Engineer: The target is the basal-body rod modification protein FlgD from a Planctomycetaceae bacterium.

Target sequence: MDVAAVVAERSKINIVDSDKVGLNALDADAFMKLLIAQLQNQDPTNPTSNEDMLAQISQMRSLQSNVQLTDTLTSLGVGQQLSAASAMIGKLIAATNDNGDTVTGQVSSVIVQNGTAYLQVGDQGIKLNQVTEVANPA

Starting minibinder sequence: QPSFPERFSRTRIVIPVRRDDPAALRRALLSLARRLVRAKRSGRDSLLIIHAEGDNIYLEFAWPP

The predicted pose of the binder on its target:
């Protein structure tokens, strides 16, 4: 068992995933150090080369910022979906399944697979958007 | 009690959260949501089961072996 997930919240234990090759894996601090070294070693009589380098770095930063923003927005959306689904645990629901049949019952758990939350009602998994009624059990 | 499909690891992270502490639940769900997003981006299949027992909500996260 890997307990690093719990410990990482408290102690910032870092293992950098170097298998991610590409724009998403580029560390901004490491890139800035490479940029500074390149600018210190570039021919000062050719400032166009430095401007091209700076443009590439600006594009890289913009791409990294877009990835971080996208991940943050996606995580907030998934978190909100999980919160909504969790609030239904123990509730009595009515839903229409994929066959068009009405399913009623108490939600026993939430199952999340591939980013989609399902409400467990008996032996069936019901998506949140399939729920038509929610009530407290008697 | 919910059960994991056999194709998922028996090793899992289990986080108990009190039912009457909605701020703690929201923080835990957001943390797990971040893990789900990262797992999907890396191509790793994962499973999260959320269930209630007594005064706690249990968040169980698992992945294939």
């Amino acid at each position: 068992m890997d307990v690093a997930a719990v410990v990482a919240e408290r102690s910032k234990i870092n293992i950098v995933d170097s298998d991610k090759v590409g724009l998403n894996a580029l560390d901004a601090d490491a890139f800035m150090k490479l940029l500074i070294a390149q600018l210190q070693n570039q021919d000062p009589t050719n400032p166009t080369s430095n401007e091209d380098m700076l443009a590439q770095i600006s594009q890289m930063r913009s791409l990294q910022s877009n990835v971080q923003l996208t991940d943050t927005l996606t995580s907030l959306g998934v978190g909100q979906q999980l919160s909504a689904a969790s609030a239904m645990i123990g509730k009595l629901i009515a839903a229409t399944n994929d066959n068009g049949d009405t399913v009623t019952g108490q939600v026993s758990s939430v199952i999340v697979q591939n980013g989609t939350a399902y409400l467990q009602v008996g032996d069936q998994g019901i998506k949140l958007n399939q729920v038509t009624e929610v009530a407290n059990p008697a | 009690q919910p059960s994991f499909p056999e194709r998922f690891s028996r090793t899992r992270i289990v986080i108990p959260v009190r039912r009457d502490d909605p701020a703690a639940l929201r923080r835990a769900l957001l943390s797990l949501a971040r893990r789900l997003v990262r797992a999907k981006r890396s191509g790793r299949d994962s499973l999260l089961i959320i269930h209630a027992e007594g005064d706690n909500i249990y968040l169980e996260f698992a992945w294939p072996p």

Analyst: All structures and binding outcomes here are computed predictions, not measurements.

Engineer: The first step puts L25→Q and D45→E into the binder. How does it fare?

Analyst: It ranks better, and both mutations enter the parent sequence, the best design so far. Position 25, in the binder's first helix, has no stable contact with the target as leucine or glutamine. Loop position 45 only grazes target Q113 and N114 with either acidic side chain. The contacts don't explain the gain.

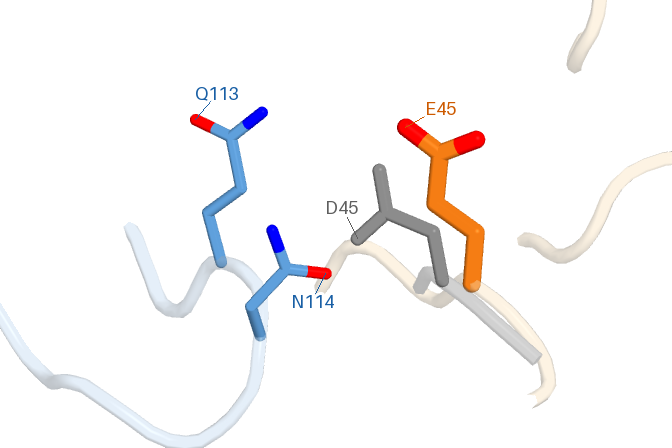
Binder D45→E beside target Q113 and N114, with the old side chain gray, the new one orange and target residues blue. These views use one predicted model apiece and draw its polar contacts as dashes; some don't hold up in repeat predictions, and the text doesn't count them.

Engineer: What about A33→V with L47→F?

Analyst: That ranks far worse. In the parent sequence, helix residue A33 rests against target V78, and L47, on the second strand, lies against target Q113. The variant has no reliable predicted placement. Both side chains grow, so crowding is plausible, but either could be responsible.

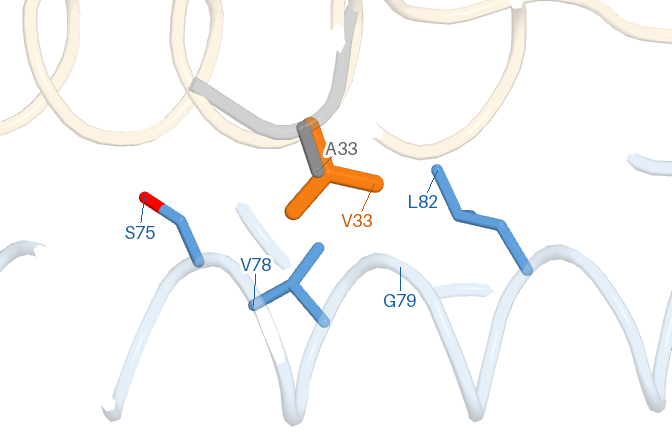
Binder A33→V, overlaid on the parent's pose, with target S75, V78, G79 and L82.

Engineer: And L36→R alone?

Analyst: It ranks far worse too. Binder L36 reaches from the helix to target V112, and with arginine there, no convincing complex emerges. A charged group probably fits poorly where leucine met a nonpolar surface.

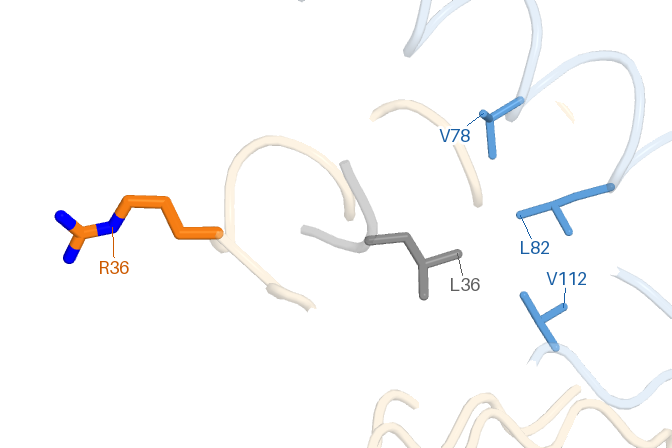
Binder L36→R, overlaid on the parent's pose, with target V78, L82 and V112.

Engineer: How do L30→M and I50→Y do together?

Analyst: They rank worse. On the helix, L30 touches target S75 and L76, whereas methionine touches L76 and G79. On the second strand, tyrosine retains I50's packing against target I89 and V110 and its backbone hydrogen bond with V110. It also reaches target S86 and hydrogen-bonds to the backbone of L82.

Elsewhere, binder H51 gains target S109, but binder L29 loses target S83 and binder L36 loses target V112. The new contacts may come at the expense of the helix's fit.

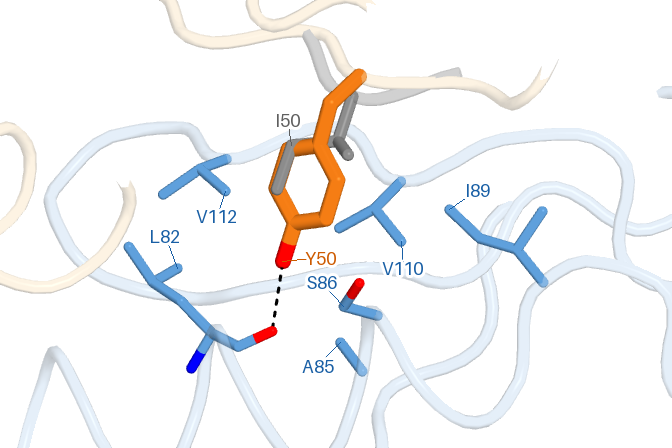
Binder I50→Y, with the old binder overlaid on the new pose, near target L82, S86, I89 and V110.

Engineer: The next step pairs K40→N with I50→V.

Analyst: The pair ranks far worse, with no dependable pose. Binder K40, in the helix, only brushes target N114, while I50 sits against target I89 and V110. That makes the shorter valine the likelier cause, though this step can't separate the two.

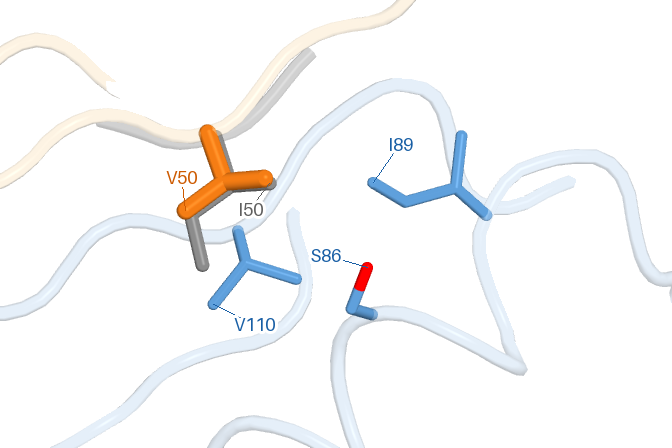
Binder I50→V, overlaid on the parent's pose, with target S86, I89 and V110.

Engineer: What happens with L29→A and L48→F?

Analyst: The design ranks far worse. Binder L29 normally lies against target L82 and S83. Binder L48 meets target L82 and V112 and pairs its backbone with V112. The variant can't be placed with confidence. Alanine may leave a gap beneath the helix, or phenylalanine may crowd the strand.

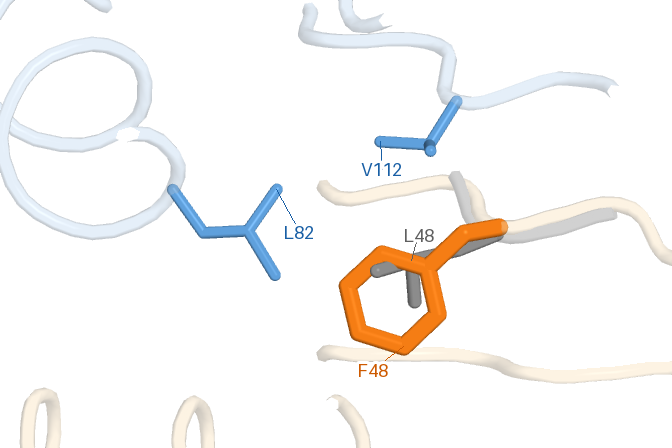
Binder L48→F, overlaid on the parent's pose, with target L82 and V112.

Engineer: What does I50→V do by itself?

Analyst: Even alone, it ranks far worse. Valine still touches target I89 and V110 and keeps the backbone hydrogen bond, but the binder moves. Isoleucine has just one more carbon, which probably helps fill this hydrophobic site. This mutation could thus account for the earlier result with K40→N.

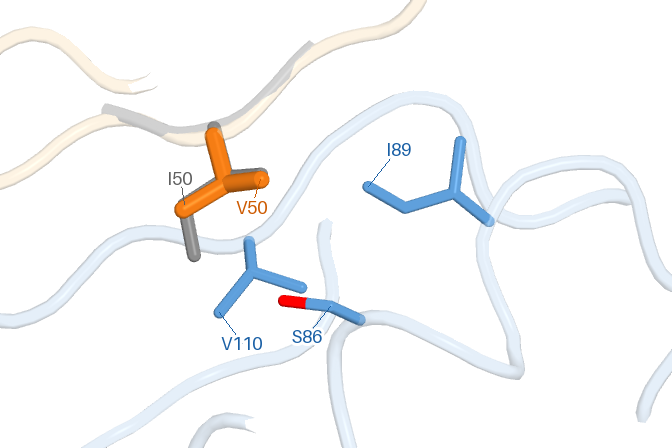
Binder I50→V, with the old binder overlaid on the new pose, near target S86, I89 and V110.

Engineer: How about V37→L with I50→F?

Analyst: That combination ranks far worse and yields no trustworthy pose. In the parent sequence, helix residue V37 nestles against target T74 and S75. Leucine may be too long there, or a rigid ring at binder position 50 may fit poorly against target I89 and V110.

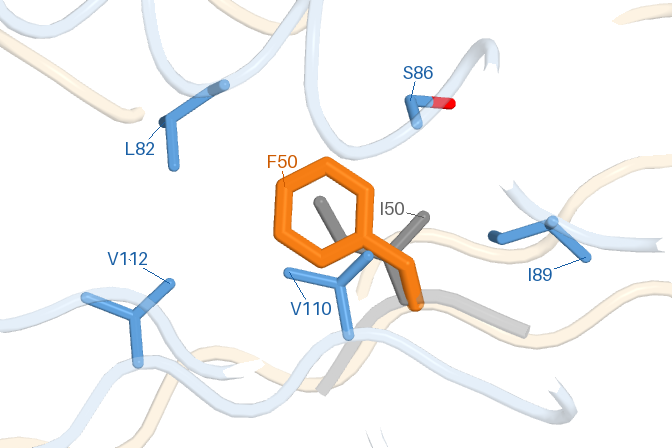
Binder I50→F, overlaid on the parent's pose, with target L82, S86, I89, V110 and V112.

Engineer: And A33→L with I50→K?

Analyst: Again the variant ranks far worse, and its placement is unresolved. Leucine adds bulk where alanine meets target V78, while lysine brings a charge to the nonpolar target I89 and V110. Either could disrupt the fit.

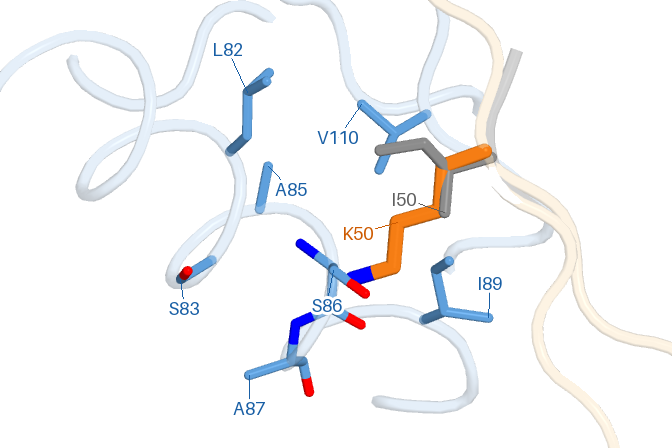
Binder I50→K, overlaid on the parent's pose, with target residues including S86, I89 and V110.

Engineer: Where do Q25→P and L48→I land?

Analyst: They rank far worse. Binder I48 keeps the backbone hydrogen bond with target V112 but loses leucine's packing against L82 and V112. The binder repositions: its L32 picks up target L82, its L36 loses target V112, and its I50 trades target I89 for V112.

Isoleucine branches closer to the backbone than leucine, so shape may matter here. Position 25 still has no lasting target contact, but proline could disturb the helix.

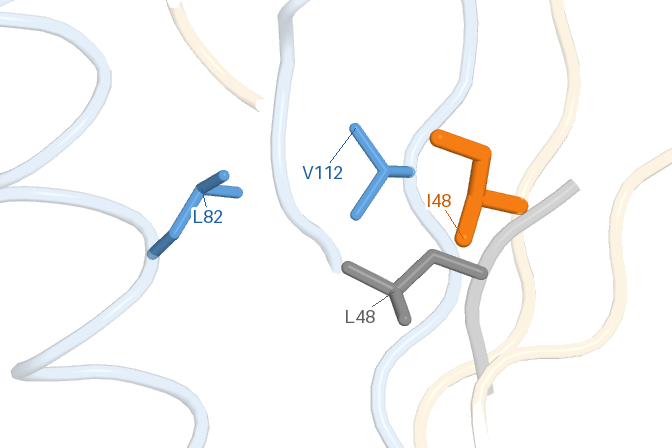
Binder L48→I beside target L82 and V112.

Engineer: Next come L29→F and K40→E.

Analyst: This step ranks worse. Binder F29 keeps target L82 and S83 and adds S86, while binder E40 only skims target N114 and G115. The pose changes as well. The larger ring or the reversed charge could be the cost; the contacts don't settle it.

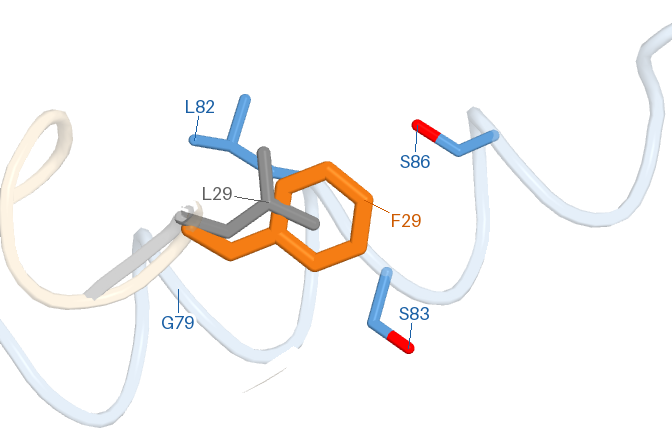
Binder L29→F, with the old binder overlaid on the new pose, near target G79, L82, S83 and S86.

Engineer: What about P16→R with L29→H?

Analyst: That ranks better, so both join Q25 and E45 in the parent sequence. In an adjusted pose, histidine preserves the packing against target L82 and S83 and adds a hydrogen bond to S83. A polar ring plausibly suits this spot, where a leucine adjoins a serine. Binder position 16, on the first strand, has no persistent target contact either way, but replacing a strand proline could help the fold, so histidine can't take sole credit.

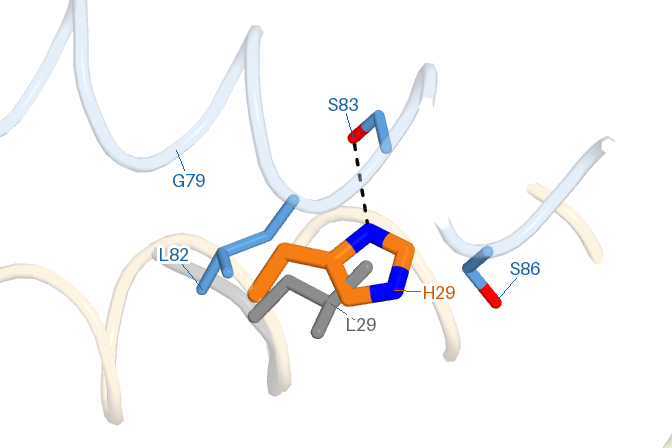
Binder L29→H, with the old binder overlaid on the new pose, near target G79, L82, S83 and S86.

Engineer: How does L36→I compare with that?

Analyst: It ranks better and is carried forward. Binder L36 now packs against target L82 and V112, whereas isoleucine only lightly touches V78, L82, V112 and G115 as the binder resettles. Lighter contact doesn't obviously explain a gain. Perhaps isoleucine lets the helix seat better while, unlike arginine, keeping the site nonpolar.

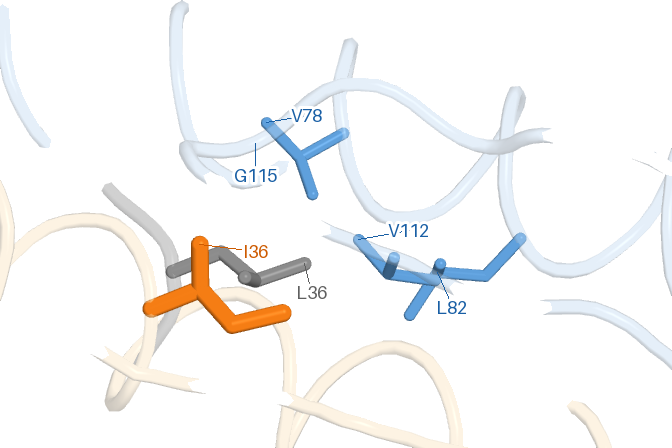
Binder L36→I among target V78, L82, V112 and G115.

Engineer: And R16→L?

Analyst: It ranks about the same, so the parent sequence keeps R16. The pose moves, but neither side chain steadily engages the target. That suggests arginine's charge isn't the source of the earlier gain.

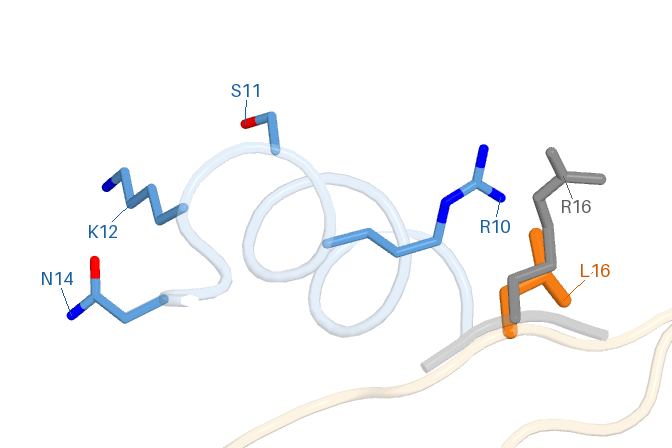
Binder R16→L, shown with target R10, S11, K12 and N14.

Engineer: What does R27→A do?

Analyst: The ranking is essentially unchanged, and R27 stays. Although the binder shifts, this helix position forms no consistent target contact before or after, which may be why it tolerates losing both length and charge.

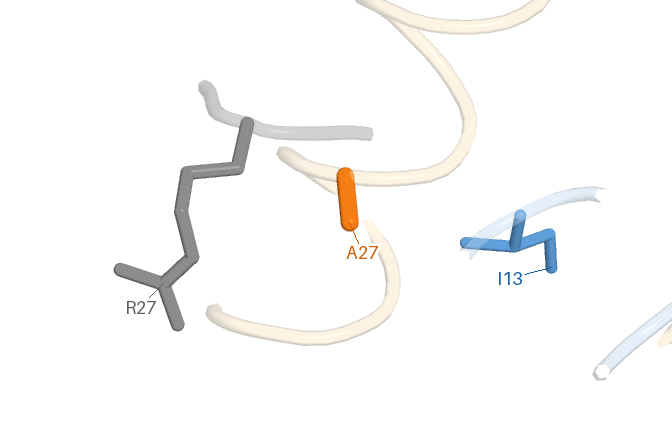
Binder R27→A, shown with target I13.

Engineer: How do H29→F and L48→V fare?

Analyst: They rank far worse. Binder F29 touches target L82, S83 and S86, but its ring can't supply the hydrogen bond to S83. The shorter V48 retains its packing and backbone bond with target V112 yet loses target L82, which binder L32 contacts in the altered pose. Either loss could contribute.

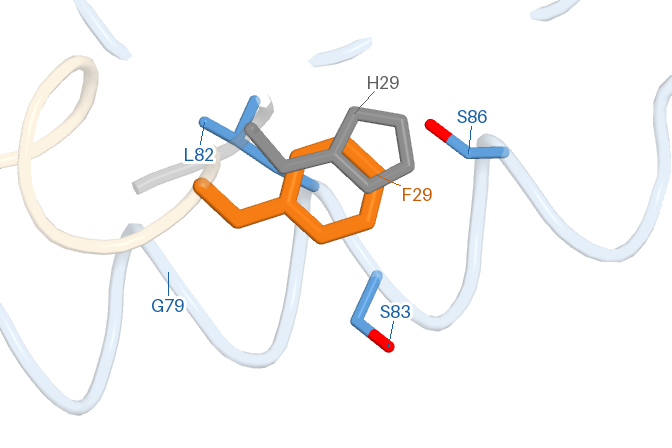
Binder H29→F beside target G79, L82, S83 and S86.

Engineer: Which design is best overall?

Analyst: The one carrying P16→R, L25→Q, L29→H, L36→I and D45→E. It ranks far better than the start, and its interface is predicted with confidence.

Final sequence: QPSFPERFSRTRIVIRVRRDDPAAQRRAHLSLARRIVRAKRSGRESLLIIHAEGDNIYLEFAWPP

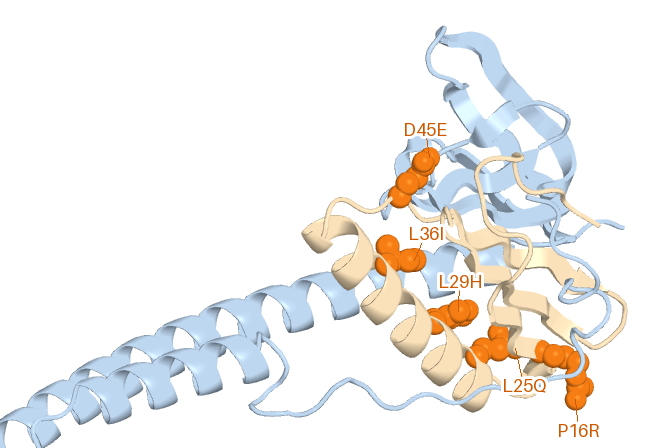
The final complex, with the target pale blue, the binder pale orange and side chains that differ from the start as orange spheres.

Engineer: So what does this target want from a binder?

Analyst: The predictions favor a strand paired with the target's strand and a helix laid along its helix. On the binder's strand, L48 and I50 make backbone hydrogen bonds with target V112 and V110, their side chains cover the hydrophobic patch of L82, I89, V110 and V112, and binder L47 leans on target Q113. Isoleucine at 50 has the clearest support, since valine alone ranks far worse. Leucine looks preferred at 48, though every replacement comes with another mutation.

On the binder's helix, the favored design has histidine at 29 to pack and hydrogen-bond at target S83, and nonpolar isoleucine at 36. It keeps L30 against target L76, small A33 against target S75 and V78, and compact V37 against target D71, T74 and S75. Binder R41 forms a salt bridge with target D71, though no step tests it.

The predictions argue against shortening binder position 50 or putting arginine at 36. Paired mutations also caution, less firmly, against extra bulk at 33, 37 or 47, alanine or phenylalanine at 29, and aromatic rings or lysine at 50. Positions 16 and 27 appear more forgiving. At the interface, a close fit of shape and polarity seems to matter more for predicted binding than touching additional residues.